# Editing a nanobody against a bacterial PIN domain-containing protein

Target, a bacterial PIN domain-containing protein: MKLISSDTNVWIDFLTIDRLDLPFKLPLIYLMNHEAIYNELVEPKGLSKKLLDLGLQGTELFEEEFFLAEVYRQRYQKLSVFDSIALAIAKHRVIPLLTGDGALRKAAKKEGVEVIGTIKLLDMLFENQIVDQIEYVECLRLFLTHNGGFIRLPTDELLKRIDQFE

Starting nanobody, numbered sequentially rather than by an antibody scheme: EVQLVESGGGVVQPGGSLRLSCAASGFTFSRYIMSWVRQAPGKGPEWVSSILAFAGRTYYADSVKGRFTISRDNSKNTLYLQMNSLRPEDTALYYCAREYFFGRGRFDKSSQGTLVTVSS

Structure prediction before any mutation:
Amino acid sequence: MKLISSDTNVWIDFLTIDRLDLPFKLPLIYLMNHEAIYNELVEPKGLSKKLLDLGLQGTELFEEEFFLAEVYRQRYQKLSVFDSIALAIAKHRVIPLLTGDGALRKAAKKEGVEVIGTIKLLDMLFENQIVDQIEYVECLRLFLTHNGGFIRLPTDELLKRIDQFE
Amino acid sequence: EVQLVESGGGVVQPGGSLRLSCAASGFTFSRYIMSWVRQAPGKGPEWVSSILAFAGRTYYADSVKGRFTISRDNSKNTLYLQMNSLRPEDTALYYCAREYFFGRGRFDKSSQGTLVTVSS
């Protein structure tokens, strides 16, 4: 299984469409710093427990990652401490970063860290035959319906994919 | 209902010390990451320090490391910043902030700030 460093906003996207189960059907191990799990996932209540039950894996920081997180927090003033930690884990361990947050995506690009977002993750679910065409399009339409609130995904990318099957 | 009220600012000579306090109410203080941010005249906000809710690990900007100490007392719902060996470049409006709201930004609530002036 391949490792991926995790931020919270992709989980919010899948939670919003009531399909938090789907990412965990991929052959990936989602890492998050142990302290981040209990500090950042405070709300909605019970999300941290749900994610851990689904297979989210806590990890301790290496000392180099701690210092790298301080560098990123200072360099990228728009990132939270936990955004900086997730980026530091991804950079140091040379693994992709799971995020849909624009500021974190921009910082990751500058640091040479590969980013996987919500739409890419859904594409991987379809490509690995974990969801069929009907379920894939249904998820895309649900993302589209909820877009503009807690979900902030590029509408053109959602529509382009839906149009492939109509 | 969420309130953050800071105190302890003032005028101090270079090399001096100040201790800032930030009193929190309206939320479960012990569950939130807390941060200090400063804004010097004519400049944008600069992150100074953060303290985690669980395990209490602390993070500092390079400009203050070794001189400033962030701490919290969850029984008093209070965040502190001990500032030692103060320099003129530390002159700024200092405010505390509650960090974290599911990917929506760096801070979701902040205080109004207390002025720290370091001058001869």

Every structure and binding outcome here comes from a computed prediction, not a measurement.

1. Ala53Gly + Tyr100Leu is predicted to be deleterious. The edits remove a methyl group from the binder's second binding loop (CDR2) and an aromatic ring from its third (CDR3). Neither the start nor the mutant docks reliably, so contacts cannot explain the result. The start remains the working design.

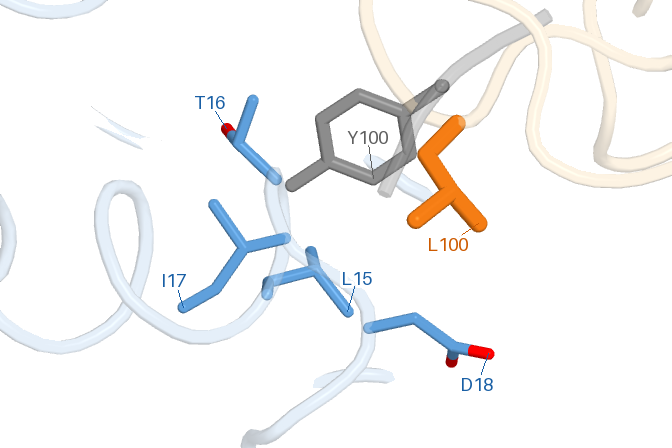
Tyr100Leu (old side chain gray, new orange) near target Leu15, Thr16, Ile17 and Asp18 (blue), with the old binder overlaid on the new pose. Each close-up shows one of several predicted models, with close polar atoms joined by dashes; some don't hold up in repeat predictions, and the text doesn't count them.

2. Arg31Thr + Ala53Tyr + Tyr100Arg + Phe102Tyr is disfavored by the calculation. A positive charge moves from the first loop (CDR1) to CDR3, and CDR2 gains a ring, but the binder's placement stays uncertain.

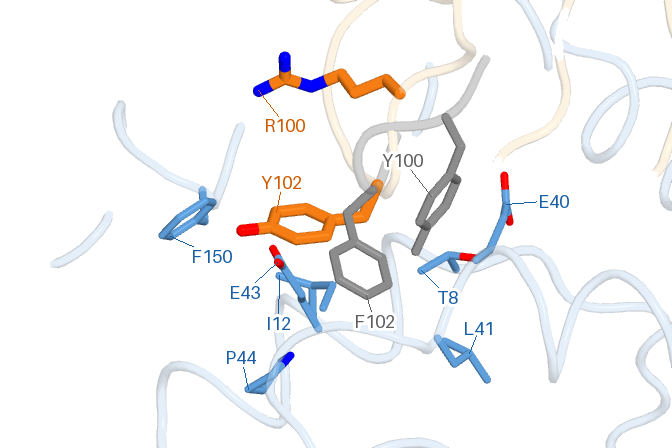
Phe102Tyr and Tyr100Arg with target Thr8, Ile12, Glu40, Glu43 and Phe150.

3. For Tyr59His, the predicted effect is negative. A smaller, more polar ring replaces tyrosine at the edge of CDR2, with no dependable pose to interpret.

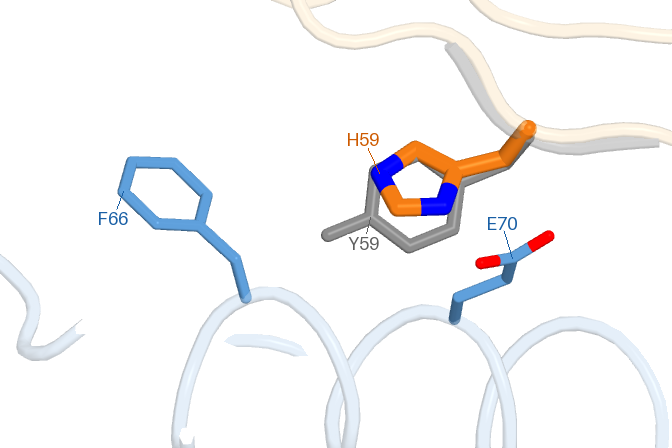
Tyr59His near target Phe66 and Glu70, with the old binder overlaid on the new pose.

4. Arg31Met is predicted to be damaging. CDR1 keeps a long, flexible side chain but loses a charge, and the binding mode remains unresolved.

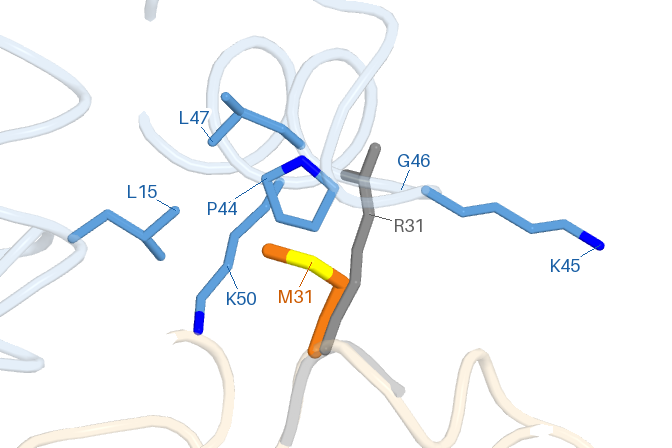
Arg31Met near target Leu15, Pro44, Lys45 and Leu47, with the old binder overlaid on the new pose.

5. Leu52Tyr + Tyr59Lys + Glu99Asp + Arg104Ala is disfavored by the calculation. CDR2 becomes more polar, while CDR3 has an acid shortened and a positive charge removed. Again there are no trustworthy contacts to compare.

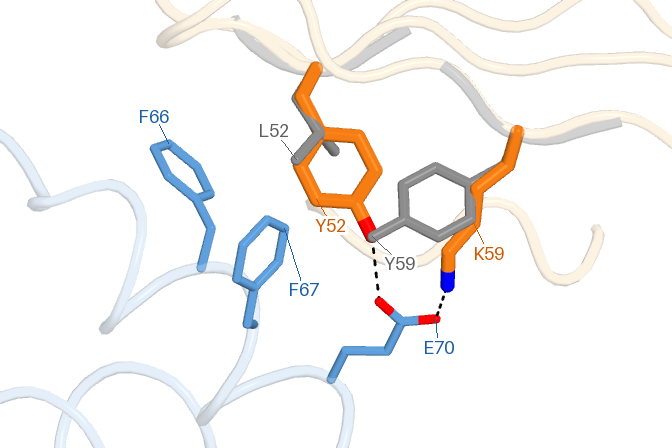
Leu52Tyr and Tyr59Lys near target Phe66, Phe67 and Glu70, with the old binder overlaid on the new pose.

6. Phe101Arg is predicted to be beneficial. A credible pose appears, in which the new CDR3 arginine forms a salt bridge with target Asp83. A positive side chain probably suits this acidic neighborhood better than a nonpolar ring. This mutant becomes the working design.

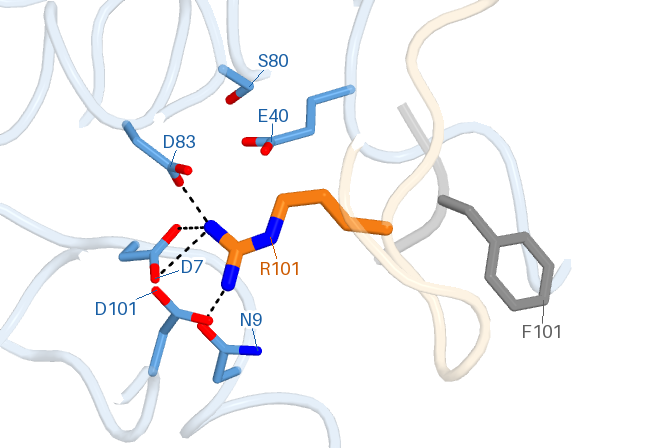
Phe101Arg with target Asp7, Asn9, Glu40, Ser80, Asp83 and Asp101.

7. With Ile33Val + Arg57Tyr, the modelled interface improves. In CDR1, isoleucine lay against target Asn39 and Phe82, whereas the smaller valine meets Glu35, Val81 and Phe82. In CDR2, position 57 gives up its salt bridge to target Glu35 but stays against Phe66. Binder Arg31 and Ala53 now reach target Tyr38, suggesting that the loops resettle. Neither edit can be credited alone, and both are kept.

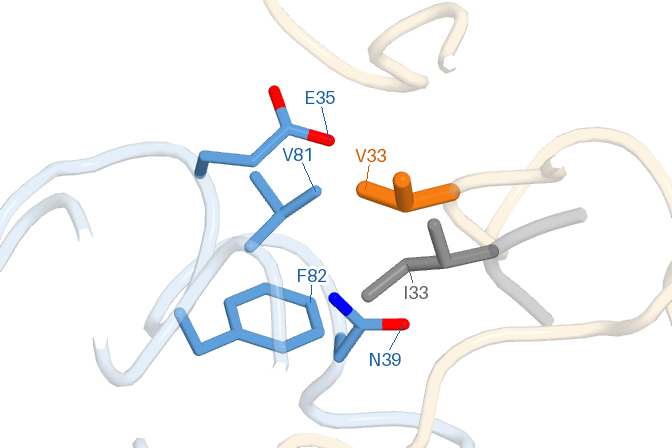
Ile33Val with target Glu35, Asn39, Val81 and Phe82.

8. Thr28Asn + Ser30Asp + Val33Phe + Arg101Phe is predicted to be severely damaging, and the pose becomes unreliable. Binder positions 28 and 30 had little contact to lose. Arg101, however, had been hydrogen-bonding to target Ser48 and the backbone of Ala36 and Asn39, which a phenylalanine side chain cannot do. A ring at 33 may also crowd target Val81 and Phe82.

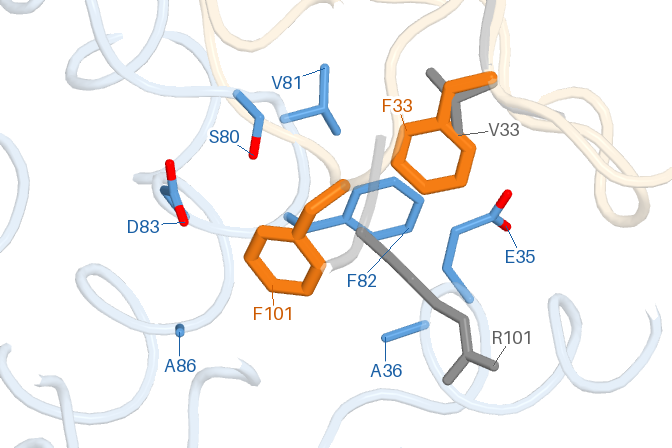
Arg101Phe and Val33Phe overlaid on the earlier pose, with target Glu35, Ala36, Val81, Phe82 and Asp83.

9. Val33Arg + Arg101Leu is strongly disfavored by the calculation, and the binder again loses its defined placement. A long, charged residue replaces the valine facing hydrophobic target Val81 and Phe82, while a nonpolar one replaces the hydrogen-bonding arginine. Either mismatch could be responsible.

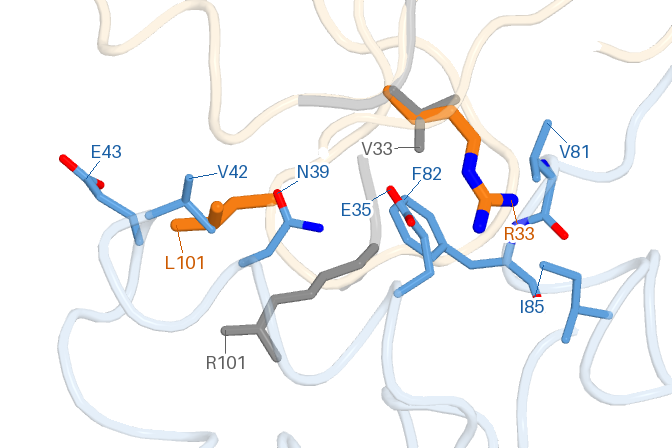
Arg101Leu and Val33Arg overlaid on the earlier pose, with target Asn39, Val42, Val81 and Phe82.

10. Phe107Tyr is predicted to be deleterious. The added hydroxyl turns a glancing CDR3 contact with target Arg73 into a hydrogen bond. Elsewhere, binder Tyr32, Val33 and Phe54 lose packing against target Val42, Glu35 and His34, respectively. Those losses may outweigh the new bond.

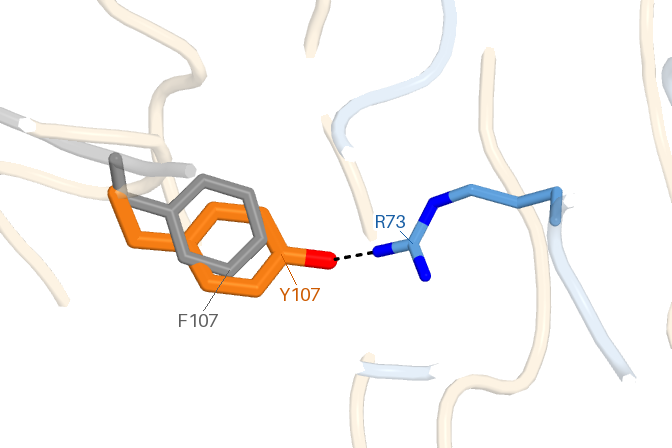
Phe107Tyr with target Arg73.

11. Ala53Pro + Phe54Asn + Tyr100Gly + Phe107Tyr is predicted to be advantageous. In CDR2, Ala53 and Phe54 had engaged target His34, Glu35 and Tyr38. Now Pro53 rests on target Asn39, Asn54 only brushes Glu35, and binder Leu52 reaches target Val81. Gly100 sheds a ring that made little contact, and Tyr107 again bonds to target Arg73. Proline may stiffen CDR2 while glycine lets CDR3 adjust. Since Phe107Tyr alone was disfavored, the gain presumably depends on its companions. All four enter the working design.

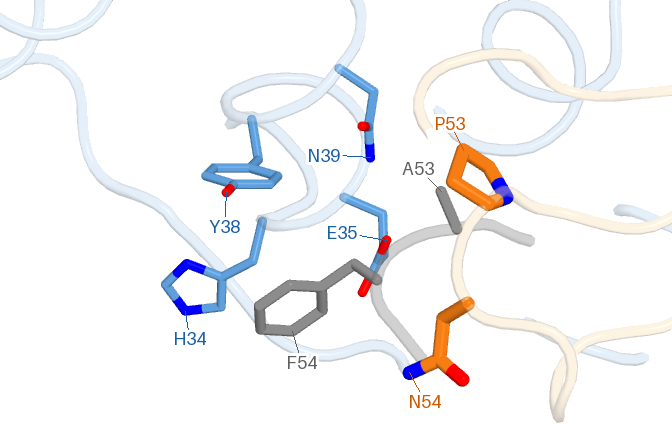
Phe54Asn and Ala53Pro with target His34, Glu35, Tyr38 and Asn39.

12. With Phe29Ile + Ala55Gly + Arg101Phe + Tyr107Phe, the modelled interface deteriorates sharply. Binder positions 29 and 55 make little or no contact. Phe101 lies against target Asn39 and Val42 but loses arginine's hydrogen bond to the Asn39 backbone, and Phe107 loses the bond to target Arg73. These polar losses are the likeliest cause.

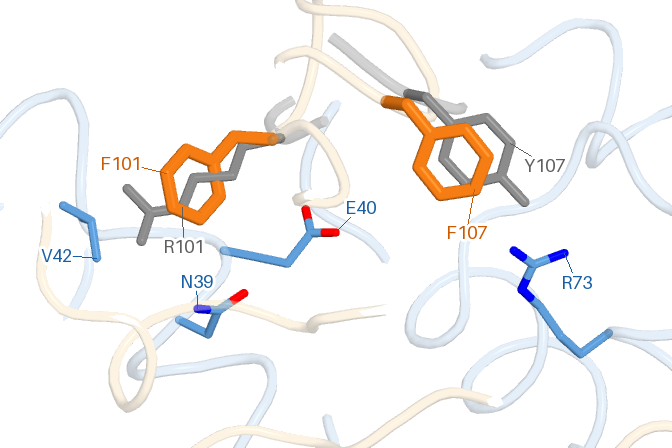
Arg101Phe and Tyr107Phe with target Asn39, Glu40, Val42 and Arg73.

13. For Asn54Phe, the predicted effect is strongly negative. Asparagine only grazed target Glu35, while the restored ring packs against Asn39, so the contacts alone do not explain the drop. Perhaps the loop, now containing Pro53, accommodates the bulk poorly.

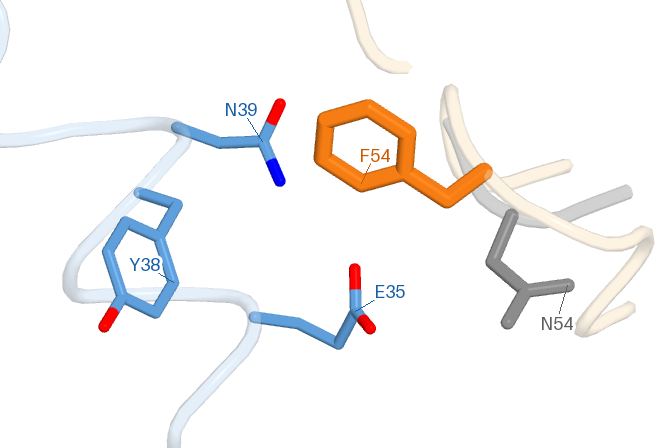
Asn54Phe with target Glu35, Tyr38 and Asn39.

14. Val33Ile + Asn54Phe + Ala55Gly + Gly103Arg is predicted to be highly deleterious. Ile33 keeps valine's partners, Phe54 meets target Tyr38, and position 55 stays clear of the target. Where glycine made no lasting contact, Arg103 reaches target Asn9 and Phe150 and forms a salt bridge with Asp13. These additions do not rescue a mutant carrying Asn54Phe, which was very damaging alone.

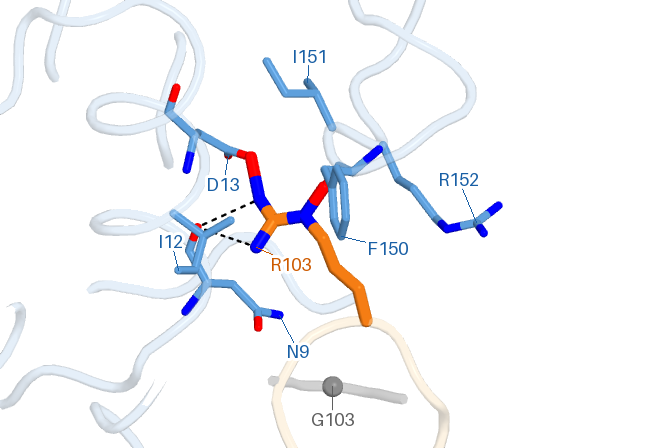
Gly103Arg with target Asn9, Ile12, Asp13 and Phe150.

15. Asn54Phe + Ala55Gly + Arg101Phe + Gly103Arg is disfavored by the calculation. Arg103 again pairs with target Asp13, and binder positions 54 and 55 make no lasting contact. Position 101 trades its contacts with target Asn39 and Val42 for packing against Glu40. The arginine at 103 apparently cannot offset the accompanying edits.

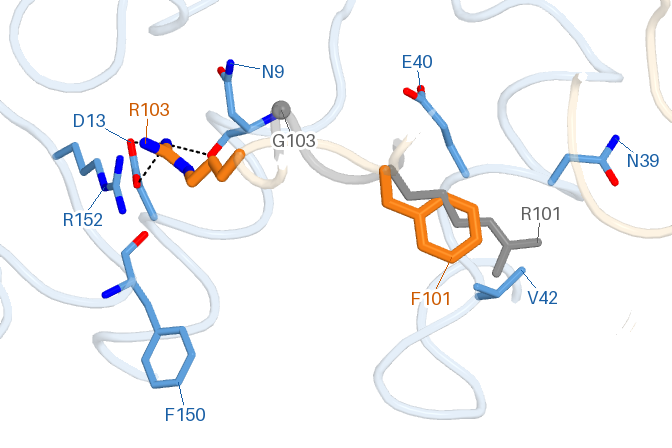
Gly103Arg and Arg101Phe with target Asn9, Asp13, Asn39, Glu40 and Phe150.

16. Pro53Gly + Gly100Leu + Arg101Phe + Arg106Leu has a large negative predicted effect. The old residues touched target Asn39, Glu40, Val42 and Lys78, but the mutant cannot be placed reliably. Altered flexibility in two loops and the loss of Arg101's hydrogen bond are both plausible causes.

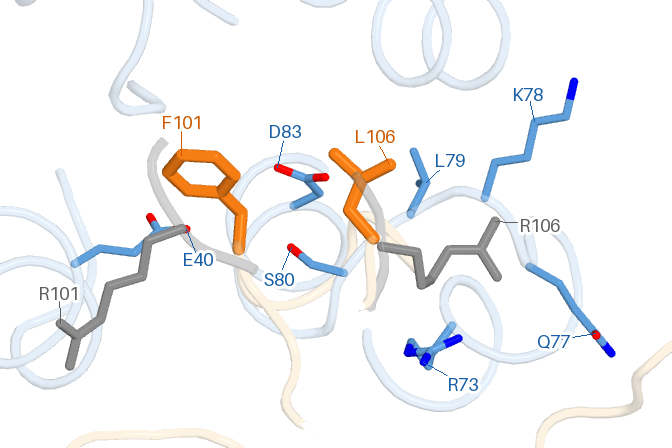
Arg101Phe and Arg106Leu overlaid on the earlier pose, with target Glu40, Arg73, Lys78, Ser80 and Asp83.

17. Pro53Ser is predicted to be damaging. Serine hydrogen-bonds to target Asn39, against which proline had packed. Proline's shape and backbone restraint may be worth more than a bond for which water competes.

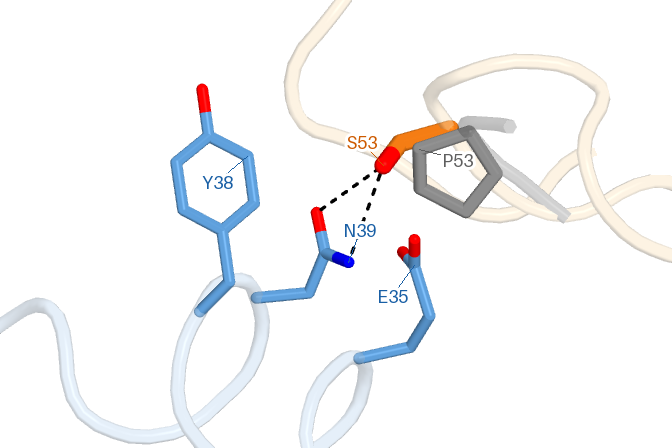
Pro53Ser with target Glu35, Tyr38 and Asn39.

18. Arg106Leu is favored by the calculation. This CDR3 arginine packed only against target Lys78, whereas leucine contacts Arg73, Lys78 and Ser80. It probably relieves repulsion between positive charges while fitting against the hydrocarbon stems of the target's basic side chains. The edit is kept, and its earlier appearance in mutant 16 shows how a combination can hide a useful change.

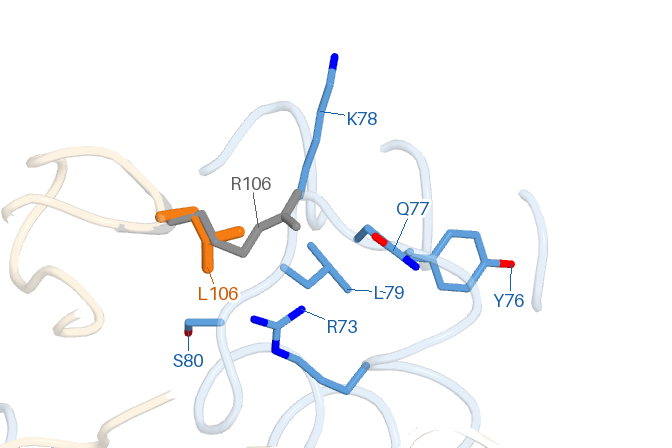
Arg106Leu with target Arg73, Tyr76, Lys78 and Ser80.

Mutant 18 is the best design overall, with a predicted interface far better than the start's. It carries Ile33Val + Ala53Pro + Phe54Asn + Arg57Tyr + Tyr100Gly + Phe101Arg + Arg106Leu + Phe107Tyr.

Final sequence: EVQLVESGGGVVQPGGSLRLSCAASGFTFSRYVMSWVRQAPGKGPEWVSSILPNAGYTYYADSVKGRFTISRDNSKNTLYLQMNSLRPEDTALYYCAREGRFGRGLYDKSSQGTLVTVSS

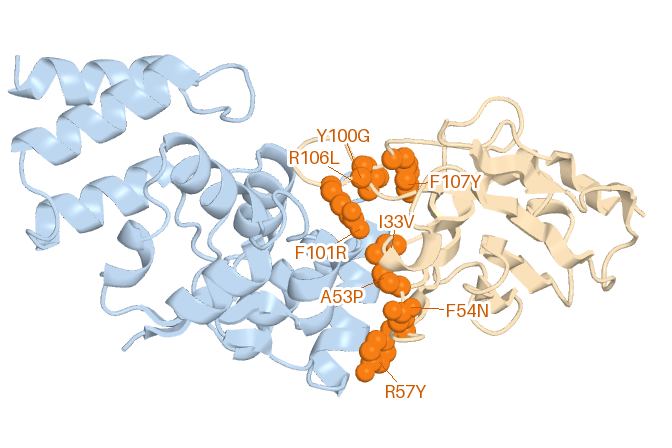
The final complex, with the target pale blue, the binder pale orange and side chains that differ from the start as orange spheres.

Against this target, the predictions favor charge matched to its surroundings. In CDR3 they prefer arginine at 101, bonding to the backbone of target Asn39 in an acidic region, but leucine at 106, beside basic target Arg73 and Lys78. Binder Glu99 forms a salt bridge with that Arg73, and Tyr107 hydrogen-bonds to it, although the tyrosine was favored only in a combination that included Gly100. Binder Phe102 covers target Thr8, Ile12, Glu40 and Glu43.

Elsewhere, the favored design sets aliphatic Val33 and Leu52 against target Val81 and Phe82, with a rigid proline at 53 and a small, polar asparagine at 54. Unchanged binder residues Trp47, Tyr59, Tyr60, Asp62 and Lys65 line the target's helical face from Phe66 to Gln74, with Lys65 pairing with target Glu70.

The predictions argue against serine at 53 and against returning phenylalanine to 54 in this loop. Mutants that replaced Arg101 with a nonpolar residue or enlarged Val33 were also all disfavored, though each carried other edits. Extra hydrogen bonds and salt bridges did not guarantee a predicted gain, so weigh each against the packing it disturbs.